The target is a VOC domain-containing protein, and the binder is a 76-residue minibinder.

Target sequence: MKNVTVSWFEIPVQNMERAIAFYETVFDCKLHRQQMGEIDMAWFPWDEAGKGAGGSLVKNDEFYLPSADGVQIYFSSENVDTEIAKVGKAGGKVLSPKKEIAPDIGFMALFMDTEGNRISLHSNQ

Starting binder sequence: RRLRRPVYAGPVTPETVKRKLEEASKNPLGEHEIGDQVLRRVQFRLDGNDYEALAMFRKNPDGSETLLIAKITLLN

Every structure here is a computed model, and every outcome is a predicted change in binding, not a measurement.

### Mutant 1: R4→K, I69→N, K71→E

The first mutant swaps R4→K in a loop and I69→N and K71→E on strand 5. It is inferior to the parent, here the starting design, by the score. In the parent, the binder's K71 forms a salt bridge with the target's E10 and packs on M36, M41 and W43, while I69 packs on W8, W43 and W46. R4 has no steady contact. The mutant gives no reliable pose, so its new contacts are unknown. A likely problem is E71, which would place a negative charge near the negative E10. The parent stays.

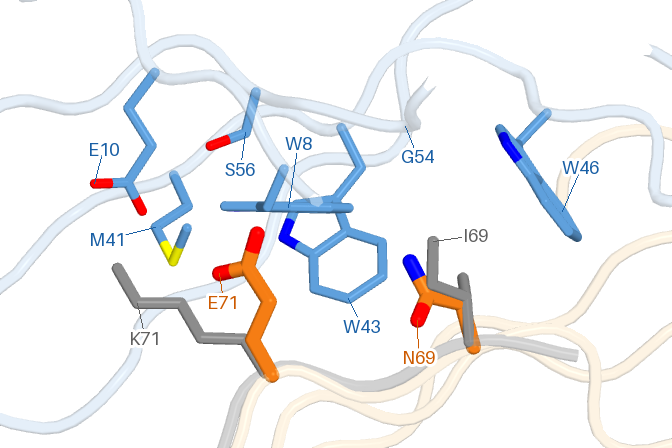
I69→N and K71→E, laid onto the parent's pose, near target residues W8, E10, M41, W43 and W46; old side chains are gray, new ones orange and the target's blue. Each close-up shows one of several predicted models, with close polar atoms joined by dashes; the text goes by what most predictions agree on, which may be fewer bonds.

### Mutant 2: E31→L, E33→F, L68→F

This mutant swaps E31→L and E33→F on strand 2 and L68→F on strand 5. It is predicted to bind far more weakly than the parent. The two glutamates make only light contact with the target, at Q34 and H32 respectively, whereas L68 packs on W46 and E48. No dependable pose emerges. Replacing two charged side chains with greasy ones may cost the binder more than it offers the target, but the trio cannot be separated. The parent stays.

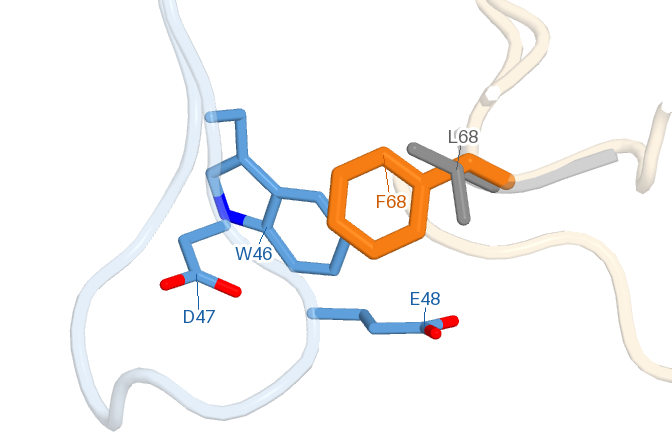
L68→F, laid onto the parent's pose, beside target residues W46, D47 and E48.

### Mutant 3: R2→N, I69→N, K71→Y

Here the swaps are R2→N in a loop and I69→N and K71→Y on strand 5. The mutant is superior to the parent by the score and becomes the new parent. N69 still packs on the target's W8, W43 and W46. Y71 gives up the salt bridge with E10 but keeps M36, M41 and W43 and adds W8. The aromatic ring probably suits this greasy, aromatic patch. Residue 2 has no steady contact before or after. Elsewhere, R4 gains contacts with M36 and E38, while P11 loses W46. I69→N also appeared in mutant 1, so its effect may depend on its partners.

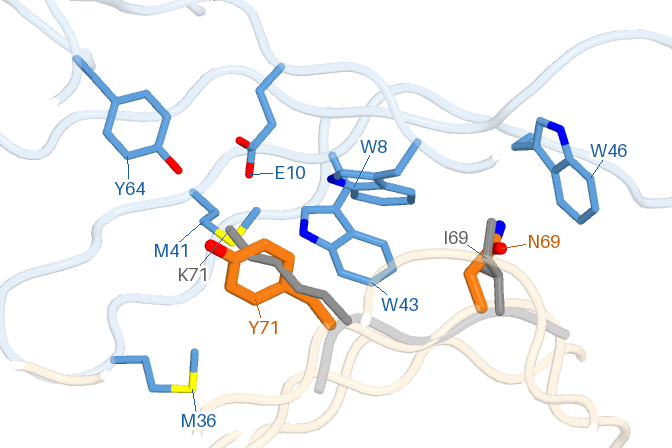
I69→N and K71→Y among target residues W8, E10, M36, M41, W43, W46 and Y64.

### Mutant 4: H32→D, Q37→E, L68→G

The next swaps are H32→D on strand 2, Q37→E on strand 3 and L68→G on strand 5. The mutant is predicted to bind more tightly than the parent and replaces it. E37 hydrogen-bonds to the target's H32, packs on P45 and W46, and keeps its side-chain bond to the backbone of W46. D32 touches its neighbors only lightly, where the old histidine packed on H32 and R33. G68 keeps just a brush with W46, but the binder's M56 and R58 now pack there. Acidic side chains plausibly suit a region containing the target's R33. R4 loses its contacts with M36 and E38, so the gain is not uniform.

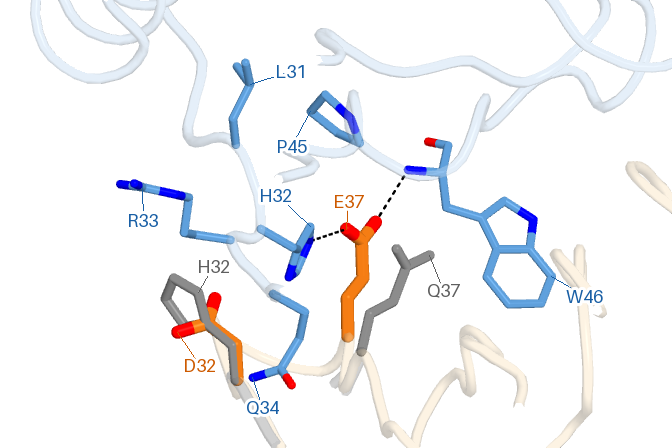
H32→D and Q37→E near target residues L31, H32, R33, Q34, P45 and W46.

### Mutant 5: E37→F, R58→S, N69→R

This mutant swaps E37→F on strand 3, R58→S on strand 4 and N69→R on strand 5. It is far inferior to the parent by the score. E37 had bonded to H32 and to the backbone of W46, R58 had packed on W46, and N69 on W8 and W43. No trustworthy pose replaces these contacts. Phenylalanine cannot form the side-chain hydrogen bonds of E37, which may contribute. The parent stays.

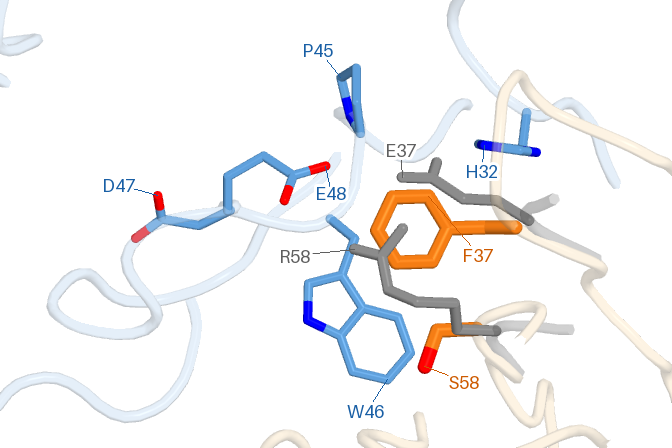
E37→F and R58→S, laid onto the parent's pose, near target residues H32, P45, W46, D47 and E48.

### Mutant 6: G30→N, I34→L, L39→S

The swaps are G30→N and I34→L on strand 2 and L39→S on strand 3. Predicted binding is far weaker than the parent's. I34 packs on the target's K30 and H32, and L39 on H32, Q34 and W43; G30 only grazes Q34. The model does not settle on a pose for the mutant. Serine is small and polar, so it probably fills the place of L39 poorly. The parent stays.

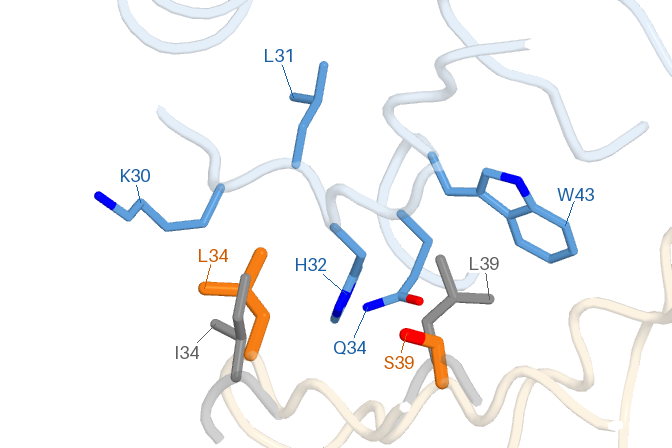
I34→L and L39→S, laid onto the parent's pose, near target residues K30, L31, H32, Q34 and W43.

### Mutant 7: L3→K, M56→T, T66→F

This trio swaps L3→K in a loop, M56→T on strand 4 and T66→F on strand 5. It scores far below the parent. M56 spans the target's H32, W43 and W46, L3 packs on F63, and T66 lightly meets W46. No credible pose shows what follows. Threonine is shorter and more polar than methionine, so it would probably cover less of that surface. The parent stays.

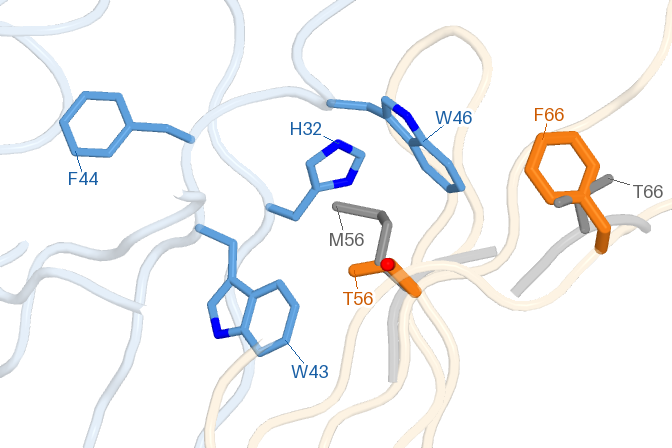
M56→T and T66→F, laid onto the parent's pose, near target residues H32, W43, F44 and W46.

### Mutant 8: R1→D, L39→R, Y71→I

The swaps are R1→D in a loop, L39→R on strand 3 and Y71→I on strand 5. The mutant is predicted to bind far more weakly than the parent. R1 had a salt bridge with the target's E62, and L39 and Y71 both packed on W43. The mutant's pose is too uncertain to read. Reversing the charge at position 1 would set D1 against E62, one plausible cost among three swaps. The parent stays.

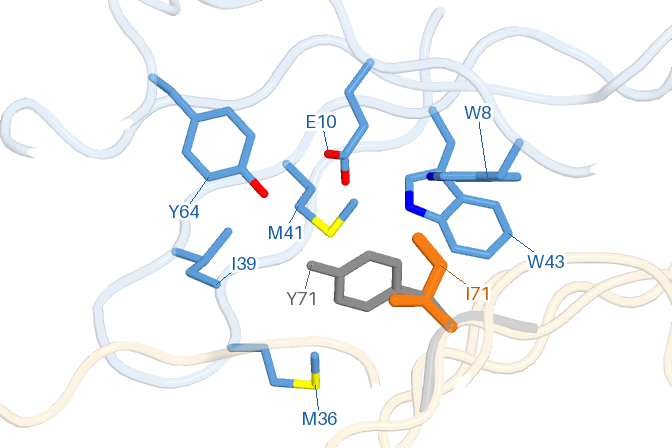
Y71→I, laid onto the parent's pose, near target residues W8, E10, M36, I39, M41, W43 and Y64.

### Mutant 9: G10→A, I34→V, T73→L

This mutant swaps G10→A in a loop, I34→V on strand 2 and T73→L on strand 5. It is far inferior to the parent by the score, although its pose is clear. V34 still packs on the target's K30 and H32. A10 loses a light touch on W8, L73 meets M36 less closely than T73 did, and D32 gains a bond to the backbone of R33. These small changes do not explain so large a drop. The parent stays.

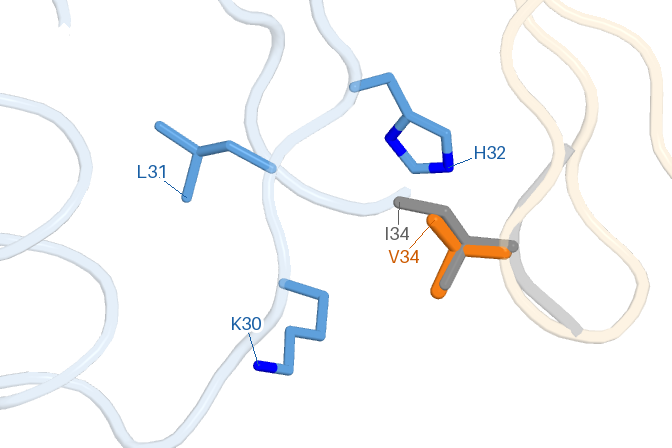
I34→V beside target residues K30, L31 and H32.

### Mutant 10: P11→Y, L39→Q, N69→F

The swaps are P11→Y in a loop, L39→Q on strand 3 and N69→F on strand 5. Predicted binding falls far below the parent's. P11 had packed on the target's S7, L39 on H32, Q34 and W43, and N69 on W8 and W43. No firm pose is available. Glutamine's polar end probably suits the L39 site less well than leucine. The parent stays.

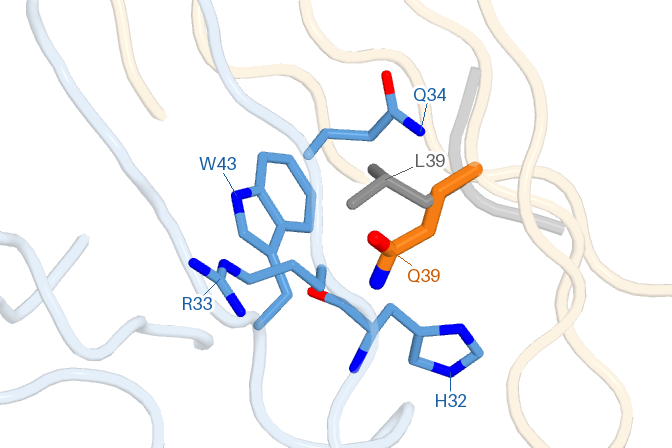
L39→Q, laid onto the parent's pose, near target residues H32, R33, Q34 and W43.

### Mutant 11: R1→W, E31→K, E37→D

This mutant swaps R1→W in a loop, E31→K on strand 2 and E37→D on strand 3. It is inferior to the parent by the score. W1 exchanges the salt bridge with the target's E62 for packing on F63. K31 grazes Q34 much as E31 did. D37 keeps only faint contact with H32 and W46, perhaps because aspartate is shorter than glutamate. The parent stays.

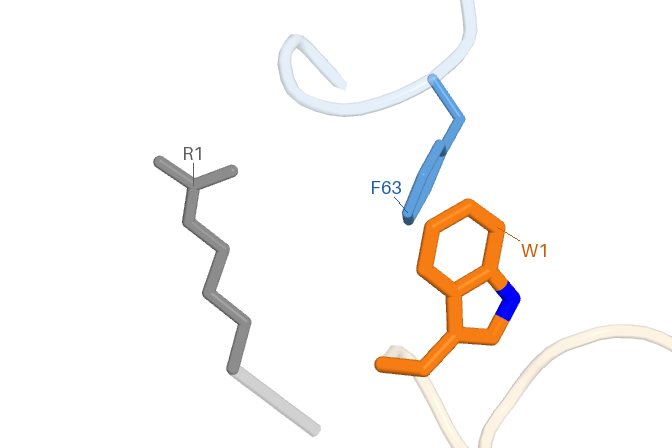
R1→W beside target residue F63, with the old binder laid onto the new pose.

### Mutant 12: E52→Q, R58→S, Y71→F

The swaps are E52→Q and R58→S on strand 4 and Y71→F on strand 5. The mutant is predicted to bind far more weakly than the parent. E52 packs on the target's M36, R58 on W46, and Y71 on W8, M36, M41 and W43. No reliable pose shows which contacts survive. Serine is much smaller than arginine and probably covers less of W46. The parent stays.

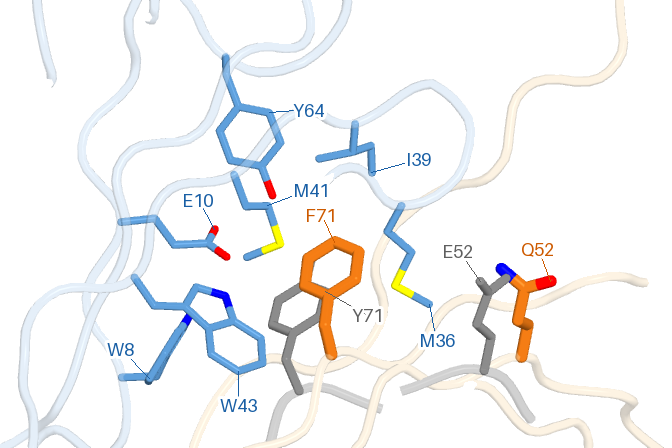
E52→Q and Y71→F near target residues W8, E10, M36, I39, M41, W43 and Y64.

### Mutant 13: L39→M, E52→R, L67→T

Here L39→M on strand 3, E52→R on strand 4 and L67→T on strand 5 are swapped together. The mutant is far inferior to the parent by the score. L39 packs on the target's H32, Q34 and W43, E52 on M36, and L67 barely meets W46. Methionine is also greasy, so loss of polarity match cannot explain that swap, and without a sound pose the cause stays open. The parent stays.

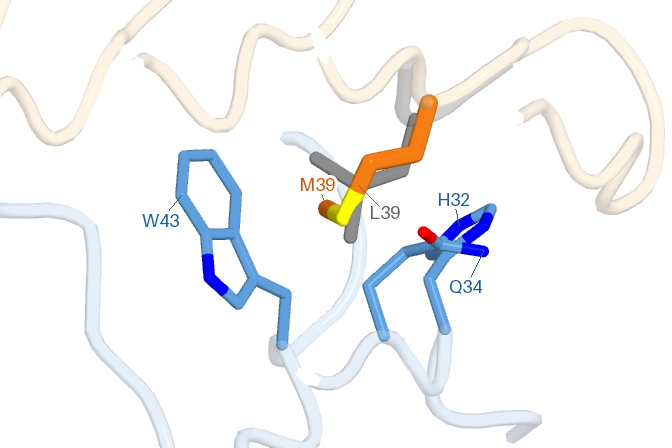
L39→M, laid onto the parent's pose, near target residues H32, Q34 and W43.

### Mutant 14: A9→S, Y71→K, T73→V

The swaps are A9→S on strand 1 and Y71→K and T73→V on strand 5. The mutant is predicted to bind more tightly than the parent and takes its place. K71 forms a salt bridge with the target's E10 and keeps M36, M41 and W43, though not W8. That pairing of opposite charges may help. S9 still packs on W8 but loses its backbone bond to S7, and V73 holds M36 as T73 did. R4 regains contacts with M36 and E38 and adds G37, while N69 loses W43.

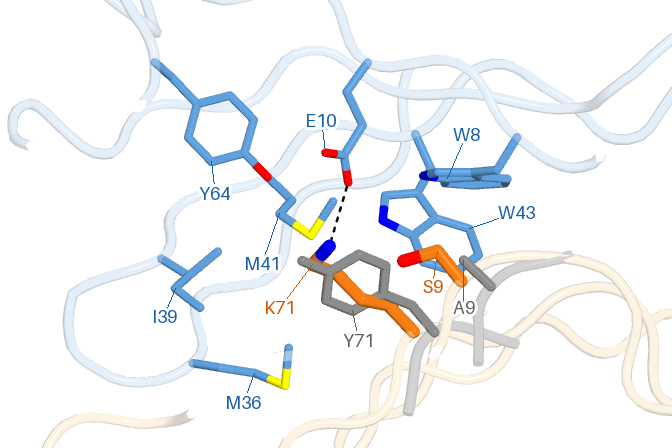
A9→S and Y71→K near target residues W8, E10, M36, I39, M41, W43 and Y64.

### Mutant 15: M56→S, R58→E, G68→W

This mutant swaps M56→S and R58→E on strand 4 and G68→W on strand 5. Its predicted binding is far weaker than the parent's. M56 packs on the target's H32, W43 and W46, and R58 packs on W46 and forms a salt bridge with E48. The mutant's pose cannot be trusted. E58 would face E48 with a like charge, a probable penalty. The parent stays.

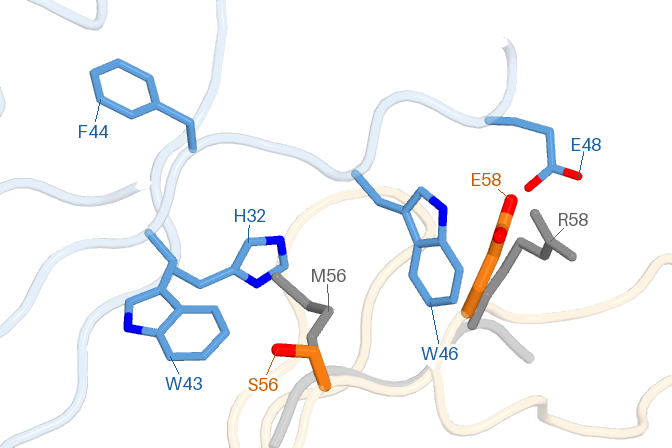
M56→S and R58→E, laid onto the parent's pose, near target residues H32, W43, F44, W46 and E48.

### Mutant 16: E37→D, G68→K, V73→F

The swaps are E37→D on strand 3 and G68→K and V73→F on strand 5. The mutant is far inferior to the parent by the score. E37 bonds to the target's H32 and the backbone of W46, G68 lightly touches W46, and V73 packs on M36. No dependable pose follows. The shorter aspartate may again reach less well, but the other swaps could matter as much. The parent stays.

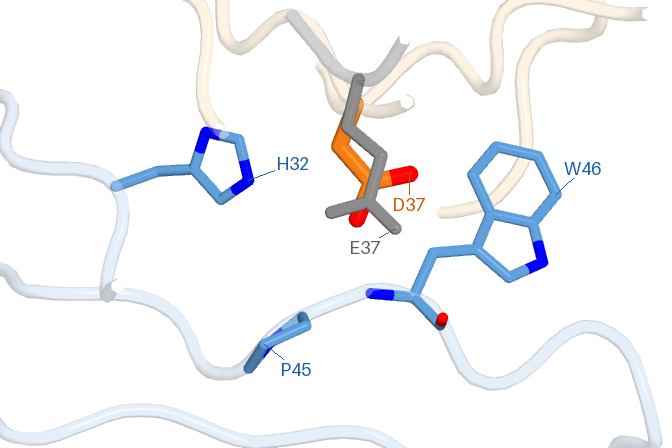
E37→D, laid onto the parent's pose, near target residues H32, P45 and W46.

### The final design

The best design overall is mutant 14, predicted to bind far more tightly than the starting design.

Final binder sequence: RNLRRPVYSGPVTPETVKRKLEEASKNPLGEDEIGDEVLRRVQFRLDGNDYEALAMFRKNPDGSETLGNAKIVLLN

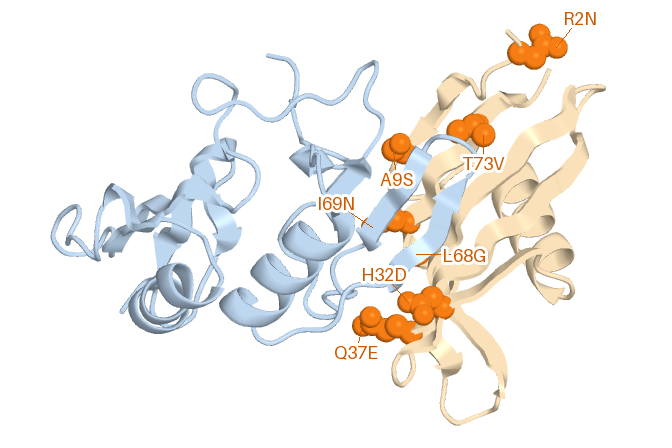
The whole final complex, with the target pale blue, the binder pale orange and the side chains that differ from the start shown as orange spheres.

### What this target wants from a binder

Every swap was tested in a trio, so these lessons are what the predictions favor, not proven single effects.

The center of the interface favors greasy side chains. L39, L54 and M56 cover the target's H32, Q34, M36, M41, W43 and W46 between them. Every mutant that changes L39 or M56 fares far worse, even with methionine at 39. I34 packs beside them on K30 and H32, and the mutants carrying leucine or valine there also fall far behind.

Charge matters around that center. Position 71 favors lysine, which pairs with E10, or tyrosine, which packs more widely; glutamate, isoleucine and phenylalanine all appear in losing trios. R58 suits E48 and W46, and serine or glutamate there accompanies large losses. At 37, glutamate is favored for its bonds to H32 and the backbone of W46, while aspartate and phenylalanine appear only in losing mutants. Aspartate at 32 arrives with a gain, near R33.

Some positions favor modest side chains. Glycine at 68, asparagine at 69 and valine at 73 sit in the best design, whereas larger replacements for them appear in mutants that score far worse. The safest reading is to keep the greasy center, match the charges at its edges, and avoid bulk at 68, 69 and 73.